# Mutations in an antibody Fv against an Anaerocolumna ZP domain-containing protein

The target is a ZP domain-containing protein from unclassified Anaerocolumna.

Target sequence: MNTGIDVVAAFNPIGDIRPVYVRIEDENHVLKTCKIENVTNKKTEKYSGINAVLFSCSVQYDSQTKEIRLRFYCDSHKWVLVI

Starting Fv, numbered sequentially along each chain: VH: EVQLVESGGGLVQPGGSLRLSCAASGFDISRHSIHWVRQAPGKGLEWVAVVDTPEGTINYADSVKGRFTISADTSKNTAYLQMNSLRAEDTAVYYCSRILFVLGGSLAYWGQGTLVTVSS VL: DIQMTQSPSSLSASVGDRVTITCRASQDIGDYLAWYQQKPGKAPKLLIYSADKLKSGVPSRFSGSRSGTDFTLTISSLQPEDFATYYCQQYDSSRLPYTFGQGTKVEIK

The predicted pose of the binder on its target:
Amino acid sequence: MNTGIDVVAAFNPIGDIRPVYVRIEDENHVLKTCKIENVTNKKTEKYSGINAVLFSCSVQYDSQTKEIRLRFYCDSHKWVLVI
Amino acid sequence: EVQLVESGGGLVQPGGSLRLSCAASGFDISRHSIHWVRQAPGKGLEWVAVVDTPEGTINYADSVKGRFTISADTSKNTAYLQMNSLRAEDTAVYYCSRILFVLGGSLAYWGQGTLVTVSS
Amino acid sequence: DIQMTQSPSSLSASVGDRVTITCRASQDIGDYLAWYQQKPGKAPKLLIYSADKLKSGVPSRFSGSRSGTDFTLTISSLQPEDFATYYCQQYDSSRLPYTFGQGTKVEIK
Repeated sequence: MNTGIDVVAAFNPIGDIRPVYVRIEDENHVLKTCKIENVTNKKTEKYSGINAVLFSCSVQYDSQTKEIRLRFYCDSHKWVLVI
Repeated sequence: EVQLVESGGGLVQPGGSLRLSCAASGFDISRHSIHWVRQAPGKGLEWVAVVDTPEGTINYADSVKGRFTISADTSKNTAYLQMNSLRAEDTAVYYCSRILFVLGGSLAYWGQGTLVTVSS
Repeated sequence: DIQMTQSPSSLSASVGDRVTITCRASQDIGDYLAWYQQKPGKAPKLLIYSADKLKSGVPSRFSGSRSGTDFTLTISSLQPEDFATYYCQQYDSSRLPYTFGQGTKVEIK
């Protein structure tokens, strides 16, 4: 199951995208801004005929590194946290 | 504060229909999946259905497929479970629930439940 | 579908006893195993997630462990408030439906 997520992303001049910050909900329902430390994999995919990019990342959460996956829907500009 | 409140339970005859509501507050259901889990009186928990609003996908347990329809109305921040062709074995308390990523994606938030009784 | 076989179905124990509840998955589910406590008339309450991680605010007498497809919930020193039914659940979202164990009713003598 996936969660819609706020992402700060950067685009290069040829339109390639990378995530930079994400907002992760903690146990107290507080959204924490977390920096993407590394993007370890980037995969273009079609998801029900919709172009998407799947990012495998590490993120700094409460002084710990967590591994996450993010899917970016190219046409709608939506981001989801893939669980 | 995250809350889920189920409503719409009641007494219905076999073959009848009922619509359950799961009103969410403290978060936006357009960003989260909503699950239905039921529990027959004196019995265990059974997962029923999910609407994954972020990706627009829906899944059902085989026991309800073709009879139940899950949906979400993001303008009302409410998920629904339309139950048709009800059977005695559908008698249960129905809970809605939401996952939390930092708890491993487990079902972390639960409503209080609403009772559905299917009886002649 | 992944079957979760939970045992025992019920047990009686005294305050201070160590209680062990087991759950076996029919297939590999990794660490996607949760334990819930449910008291009469209430919704399930999450205790343990990711097989062995304690949710914040849950007493430290509760613990979880995994050995392959065998999972264990342990209450190290049973307290009167631990009278409840406990459920395991697999929650691998790539393997729907989610499935629960049959439950274990813990009664305090």

All structures and binding outcomes here are computed rather than measured.

## Heavy-chain P54R + E55N + R98S

Predicted affinity for heavy-chain P54R + E55N + R98S is severely compromised relative to the starting Fv, which remains the working design. Originally, P54 in CDR-H2 rests on target T3, while E55 forms a salt bridge with target R71, hydrogen-bonds to N2 and Y73, and packs against V80. R98 in CDR-H3 pairs with target E25. The mutant cannot be placed reliably on the target, so its contacts are unknown, but removing two salt bridges is a plausible cause.

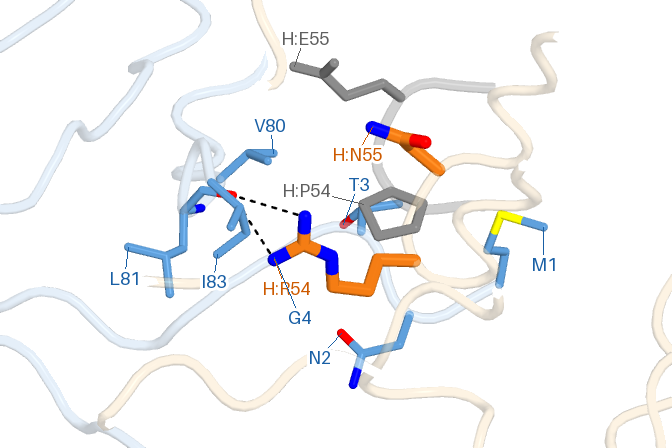
Heavy-chain E55N + P54R near target N2, T3 and V80, with old side chains gray, new ones orange and target residues blue. Only one of the repeated predictions is pictured each time, with dashes for its possible hydrogen bonds; the text follows the consensus of the predictions, so the two can differ.

## Heavy-chain G26R + I99V and light-chain S93Y

Within the binder, heavy-chain G26R + I99V with light-chain S93Y decreases predicted affinity. In CDR-H1, the backbone hydrogen bond from G26 to target H29 disappears, and arginine finds no stable partner. The shorter V99 touches target M1 instead of I83. In CDR-L3, Y93 still packs against M1 but lacks the serine's hydrogen bond to its backbone. Any of these losses could contribute.

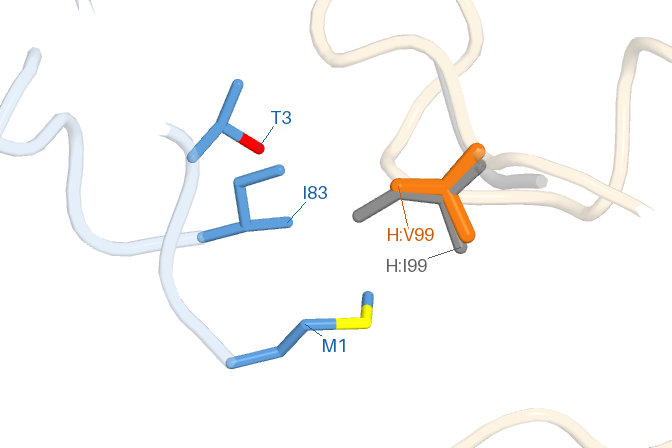
Heavy-chain I99V with target M1, T3 and I83.

## Heavy-chain R31E + P54S + E55V

Should heavy-chain R31E + P54S + E55V be adopted, the target is expected to be held more weakly. Position 31 in CDR-H1 keeps its backbone hydrogen bond to target G4, but a salt bridge with target D6 becomes a close approach of two negative charges. S54 loses the proline's packing on target T3, and V55 retains only packing on Y73. Charge complementarity thus appears to suffer at two sites.

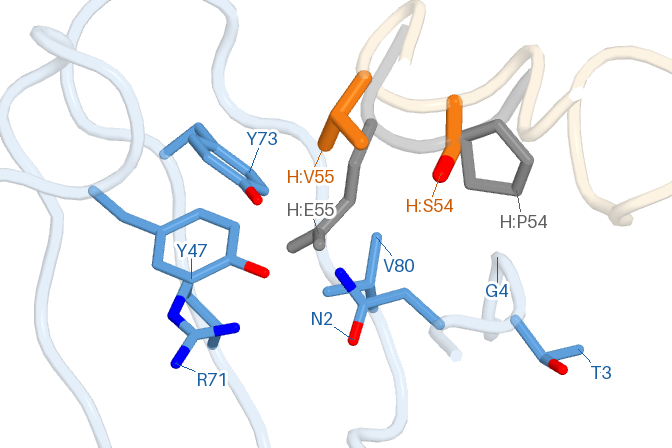
Heavy-chain E55V + P54S with target N2, T3, R71, Y73 and V80.

## Heavy-chain H32K + Y109N and light-chain S93I

Heavy-chain H32K + Y109N with light-chain S93I renders the binder far less potent in predicted binding. H32 in CDR-H1 only grazes the target, whereas K32 packs on target T3 and forms a salt bridge with E25. At the end of CDR-H3, Y109 lightly brushes target E25, D26, E27 and H29, and N109 brushes only H29. I93 keeps the packing on target M1 without the hydrogen bond. The contacts do not readily explain so large a decline, and a new salt bridge evidently guarantees no gain.

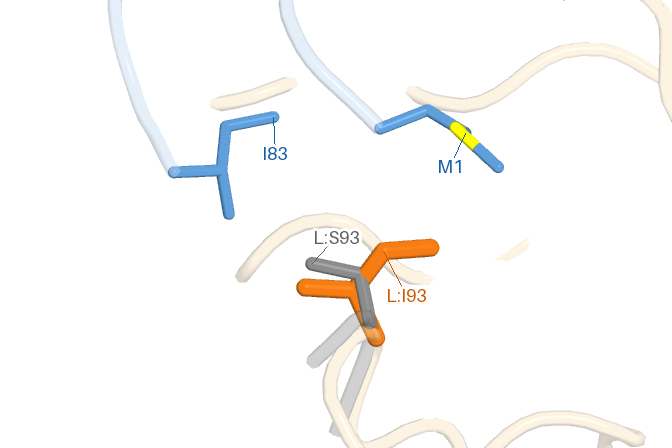
Light-chain S93I with target M1 and I83.

## Heavy-chain R31G + H32K

Heavy-chain R31G + H32K yields a worse predicted binder. Glycine preserves the backbone hydrogen bond to target G4 but gives up the packing there and the salt bridge with D6. K32 now bonds to the target G4 backbone rather than to E25, and CDR-H2 loses packing on target N2, T3 and V80. Both replacements of R31 keep the backbone bond yet fare worse, suggesting that its charged side chain matters.

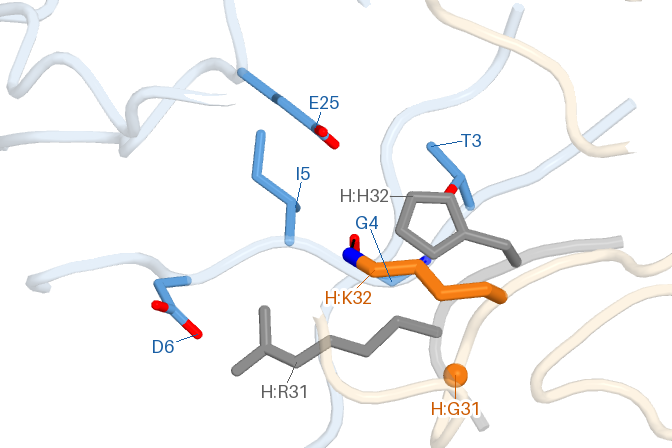
Heavy-chain R31G + H32K with target T3, G4, D6 and E25.

## Heavy-chain I99L + Y109W

With heavy-chain I99L + Y109W included, the binder is predicted to outbind the working design, and both mutations are carried forward. L99 packs on target M1 instead of I83, while W109 turns the tyrosine's glancing contacts into packing against target E25. The larger indole probably covers more of that side chain's aliphatic stem. V99 made the same switch to M1 in a weaker design, so the switch alone is an uncertain explanation.

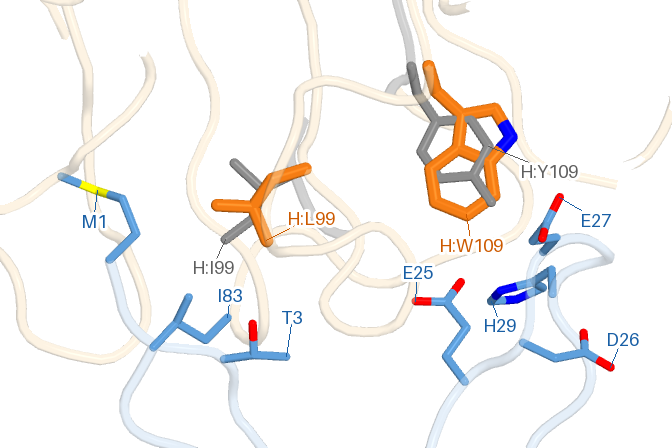
Heavy-chain Y109W + I99L with target M1, E25 and I83.

## Heavy-chain E55S and light-chain S93Y

Predicted affinity for heavy-chain E55S with light-chain S93Y is greatly reduced. In the working design, E55 engages target N2, Y47, R71, Y73 and V80, whereas serine scarcely reaches N2. Y93 again forfeits the hydrogen bond to the target M1 backbone, and heavy-chain V50 loses contact with M1. Stripping away the glutamate's network is the likelier cause, although the tyrosine may contribute.

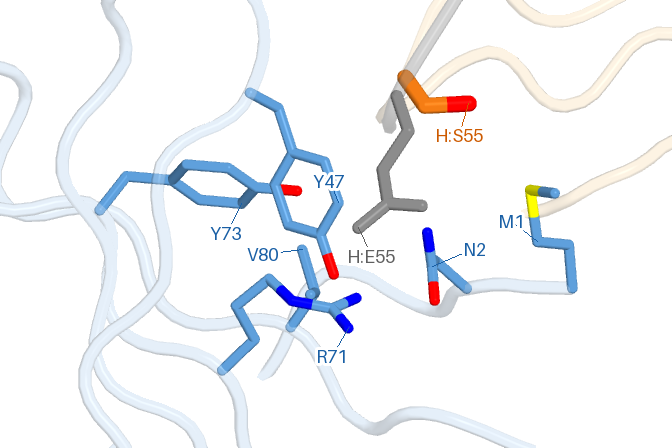
Heavy-chain E55S with target N2, Y47, R71, Y73 and V80.

## Heavy-chain D52N + G105A and light-chain S56N

Introducing heavy-chain D52N + G105A with light-chain S56N increases computed affinity, and all three enter the working design. In CDR-H2, N52 keeps the aspartate's hydrogen bond to the target N2 backbone but not its packing on M1. A105 in CDR-H3, like glycine, only skims target I83. In CDR-L2, where S56 bonded to target E27 through its backbone, N56 both hydrogen-bonds to E27 and packs against it.

Heavy-chain H32, L99 and L100 gain packing on target T3, I83 and D26, respectively, while F101 leaves I83. Light-chain S93 loses its hydrogen bond to target M1, so that bond appears dispensable. No single mutation can be credited.

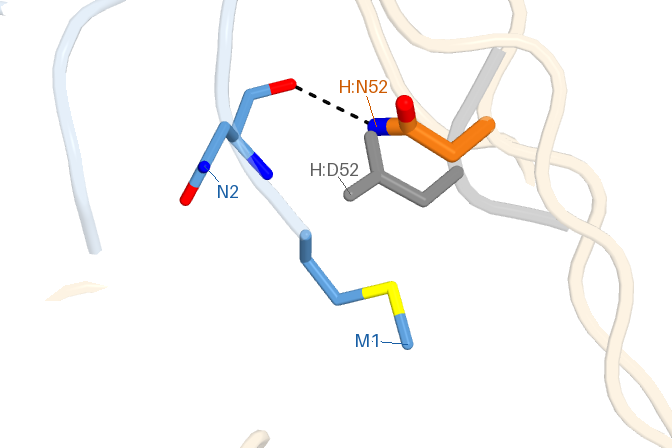
Heavy-chain D52N with target M1 and N2.

## Heavy-chain H32D + S33V

If heavy-chain H32D + S33V is adopted, the modelled hold on the target becomes much weaker. D32 loses most of the histidine's contact with target T3, while V33 packs on target M1 as serine did. These modest changes do not account for the size of the decline, though an added negative charge may be unwelcome near the acidic target E25.

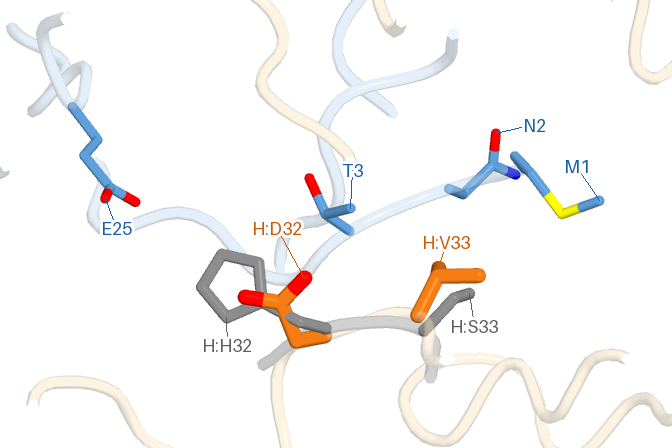
Heavy-chain S33V + H32D with target M1, T3 and E25.

## Heavy-chain S33I + E55D and light-chain N56S

Heavy-chain S33I + E55D with light-chain N56S makes the binder less potent in predicted binding. I33 extends its packing from target M1 to N2 and T3, and S56 returns to a backbone bond with target E27. D55 keeps a hydrogen bond to target N2 but loses R71, Y73 and V80. Aspartate is one methylene shorter than glutamate, so this site seems to require reach as well as charge.

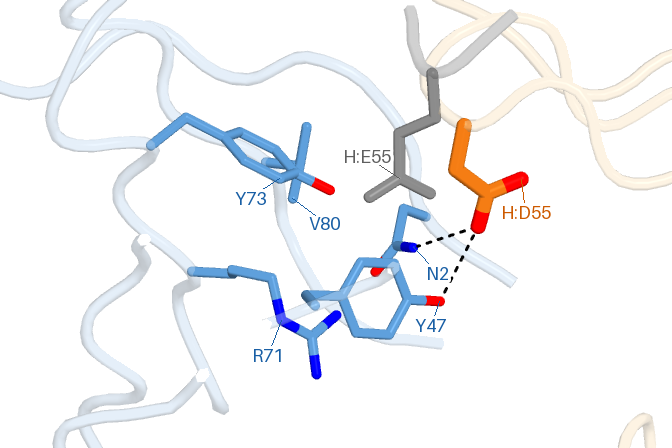
Heavy-chain E55D with target N2, R71, Y73 and V80.

## Heavy-chain V102I and light-chain N56S

Heavy-chain V102I with light-chain N56S gives essentially no change in predicted binding, and the working design is retained. I102 in CDR-H3 packs on target D26 and Y61 just as valine does. S56 hydrogen-bonds to target E27 without the asparagine's packing. Unless the two effects cancel, both positions tolerate these conservative exchanges.

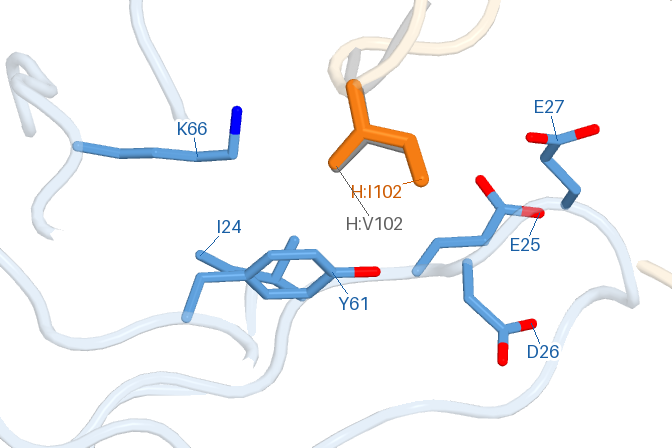
Heavy-chain V102I with target D26 and Y61.

## Heavy-chain L100Y + L103V

As long as heavy-chain L100Y + L103V is included, the binder is expected to fall far short of the working design. Y100 preserves the leucine's packing on target E25, D26 and E27 and adds a hydrogen bond to the E27 backbone, but V103 no longer reaches E27. Heavy-chain G26, L99 and V102 also lose contacts with target H29, I83 and D26, respectively. A bulkier residue and a shorter one may together unsettle the fit of CDR-H3.

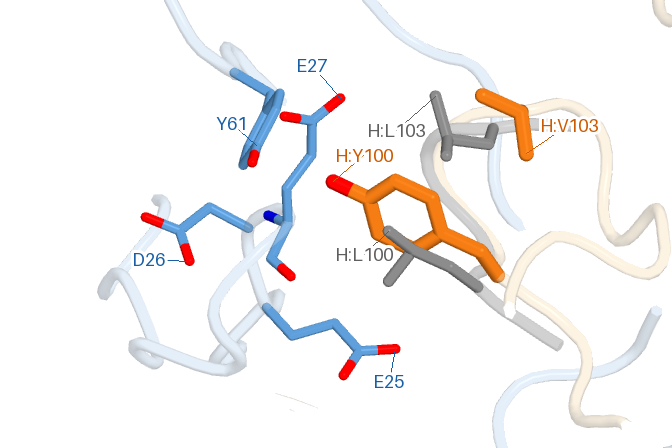
Heavy-chain L100Y + L103V with target E25, D26 and E27.

## Heavy-chain G26S + F101W

Predicted affinity for heavy-chain G26S + F101W is improved, and the pair joins the working design. S26 keeps the backbone hydrogen bond to target H29. In CDR-H3, F101 packs on target I68 and L81, and W101 extends this to I24 and K66. Heavy-chain A105 gains packing on target I83, while L100 loses D26. Fuller coverage of this largely hydrophobic strand surface by the indole is the likeliest explanation, although the mutations are not tested separately.

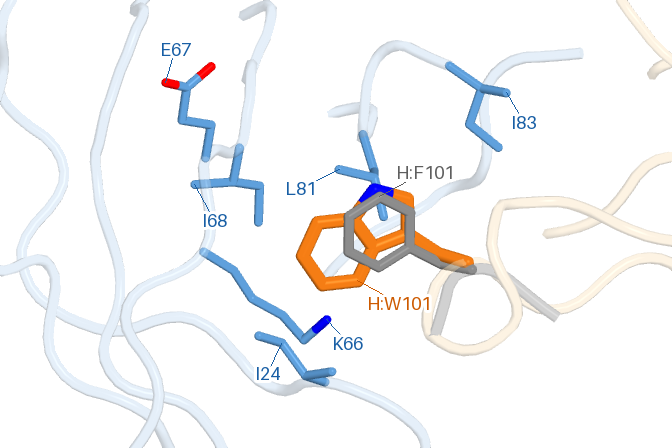
Heavy-chain F101W with target I24, K66, I68 and L81.

## Heavy-chain L99F + L100Y

Within the binder, heavy-chain L99F + L100Y sharply decreases predicted affinity. In the working design, L99 packs on target M1 and I83, and L100 on E25 and E27. The mutant has no dependable modelled placement, so its contacts cannot be read. Two adjacent rings may crowd the loop, and both designs containing Y100 fare very poorly.

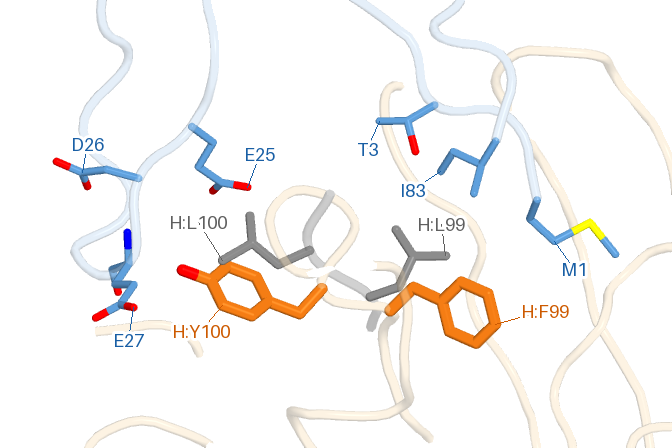
Heavy-chain L100Y + L99F with target M1, E25, E27 and I83.

## Heavy-chain S33M + L103N and light-chain N56R

Should heavy-chain S33M + L103N with light-chain N56R be adopted, the target is predicted to be held far more weakly. M33 packs on target M1, which serine now only brushes, and N103 still contacts target E27, though with a polar side chain. R56 abandons E27 for a salt bridge with target D62. Meanwhile, heavy-chain N52 loses its bond to target N2, and E55 its packing on V80. Extra bulk at position 33 may disturb CDR-H2, but the cause is unresolved.

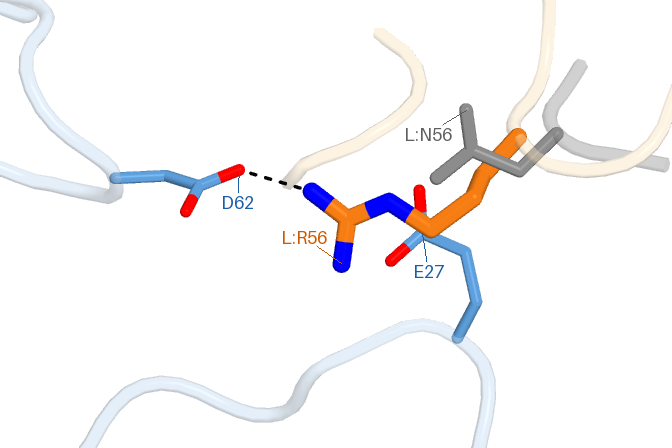
Light-chain N56R with target E27 and D62.

## Heavy-chain R98E and light-chain N56L

Heavy-chain R98E with light-chain N56L leaves the binder much less potent in predicted binding. The charge reversal removes the salt bridge with target E25, and E98 instead bonds to and packs on H29. L56 touches target E27 but cannot replace the asparagine's hydrogen bond. Heavy-chain R31 and H32 take up contacts with E25, while S26, L99 and L100 each lose a target contact. An acid probably suits this acidic stretch poorly.

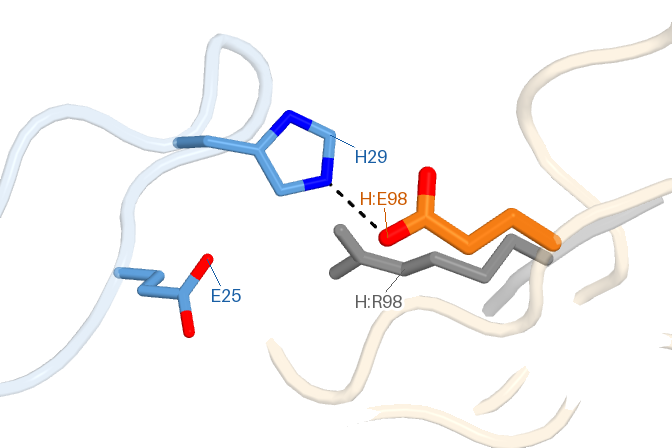
Heavy-chain R98E with target E25 and H29.

## The best design and what the target favors

The best design carries heavy-chain G26S + D52N + I99L + F101W + G105A + Y109W and light-chain S56N. It is predicted to bind far better than the starting Fv, with a confidently modelled interface.

Final sequence: VH: EVQLVESGGGLVQPGGSLRLSCAASSFDISRHSIHWVRQAPGKGLEWVAVVNTPEGTINYADSVKGRFTISADTSKNTAYLQMNSLRAEDTAVYYCSRLLWVLGASLAWWGQGTLVTVSS VL: DIQMTQSPSSLSASVGDRVTITCRASQDIGDYLAWYQQKPGKAPKLLIYSADKLKNGVPSRFSGSRSGTDFTLTISSLQPEDFATYYCQQYDSSRLPYTFGQGTKVEIK

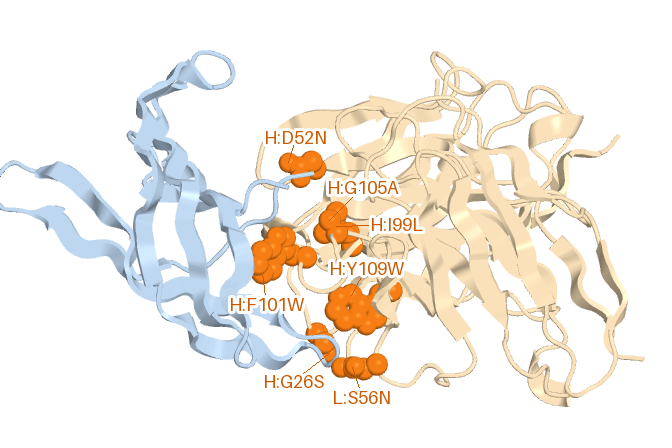
The final complex, with the target pale blue, the binder pale orange and side chains that differ from the start as orange spheres.

The predictions favor three charge pairs: heavy-chain R31 with target D6, E55 with R71, and R98 with E25. Every design that replaces one fares worse, although always alongside other mutations. Position 55 appears to need the full length of glutamate, which also hydrogen-bonds to target N2 and Y73.

Packing is carried largely by heavy-chain CDR-H3. The predictions favor tryptophan at 101 against target I24, K66, I68 and L81, and at 109 against E25. They favor leucine at 99 for target M1 and I83, leucine at 100 and 103 along E25 and E27, and valine or isoleucine at 102 against D26 and Y61. Small polar residues suit heavy-chain 52, beside the target N2 backbone, and light-chain 56, beside E27, while glycine or serine at heavy-chain 26 preserves the bond to H29.

The predictions disfavor acids facing target D6 or E25, aromatic rings at heavy-chain 99 and 100, replacement of heavy-chain H32 or L103, and larger side chains at heavy-chain 33 or light-chain 93 beside target M1. These cautions all derive from combined mutations, and so apply less firmly to any single one.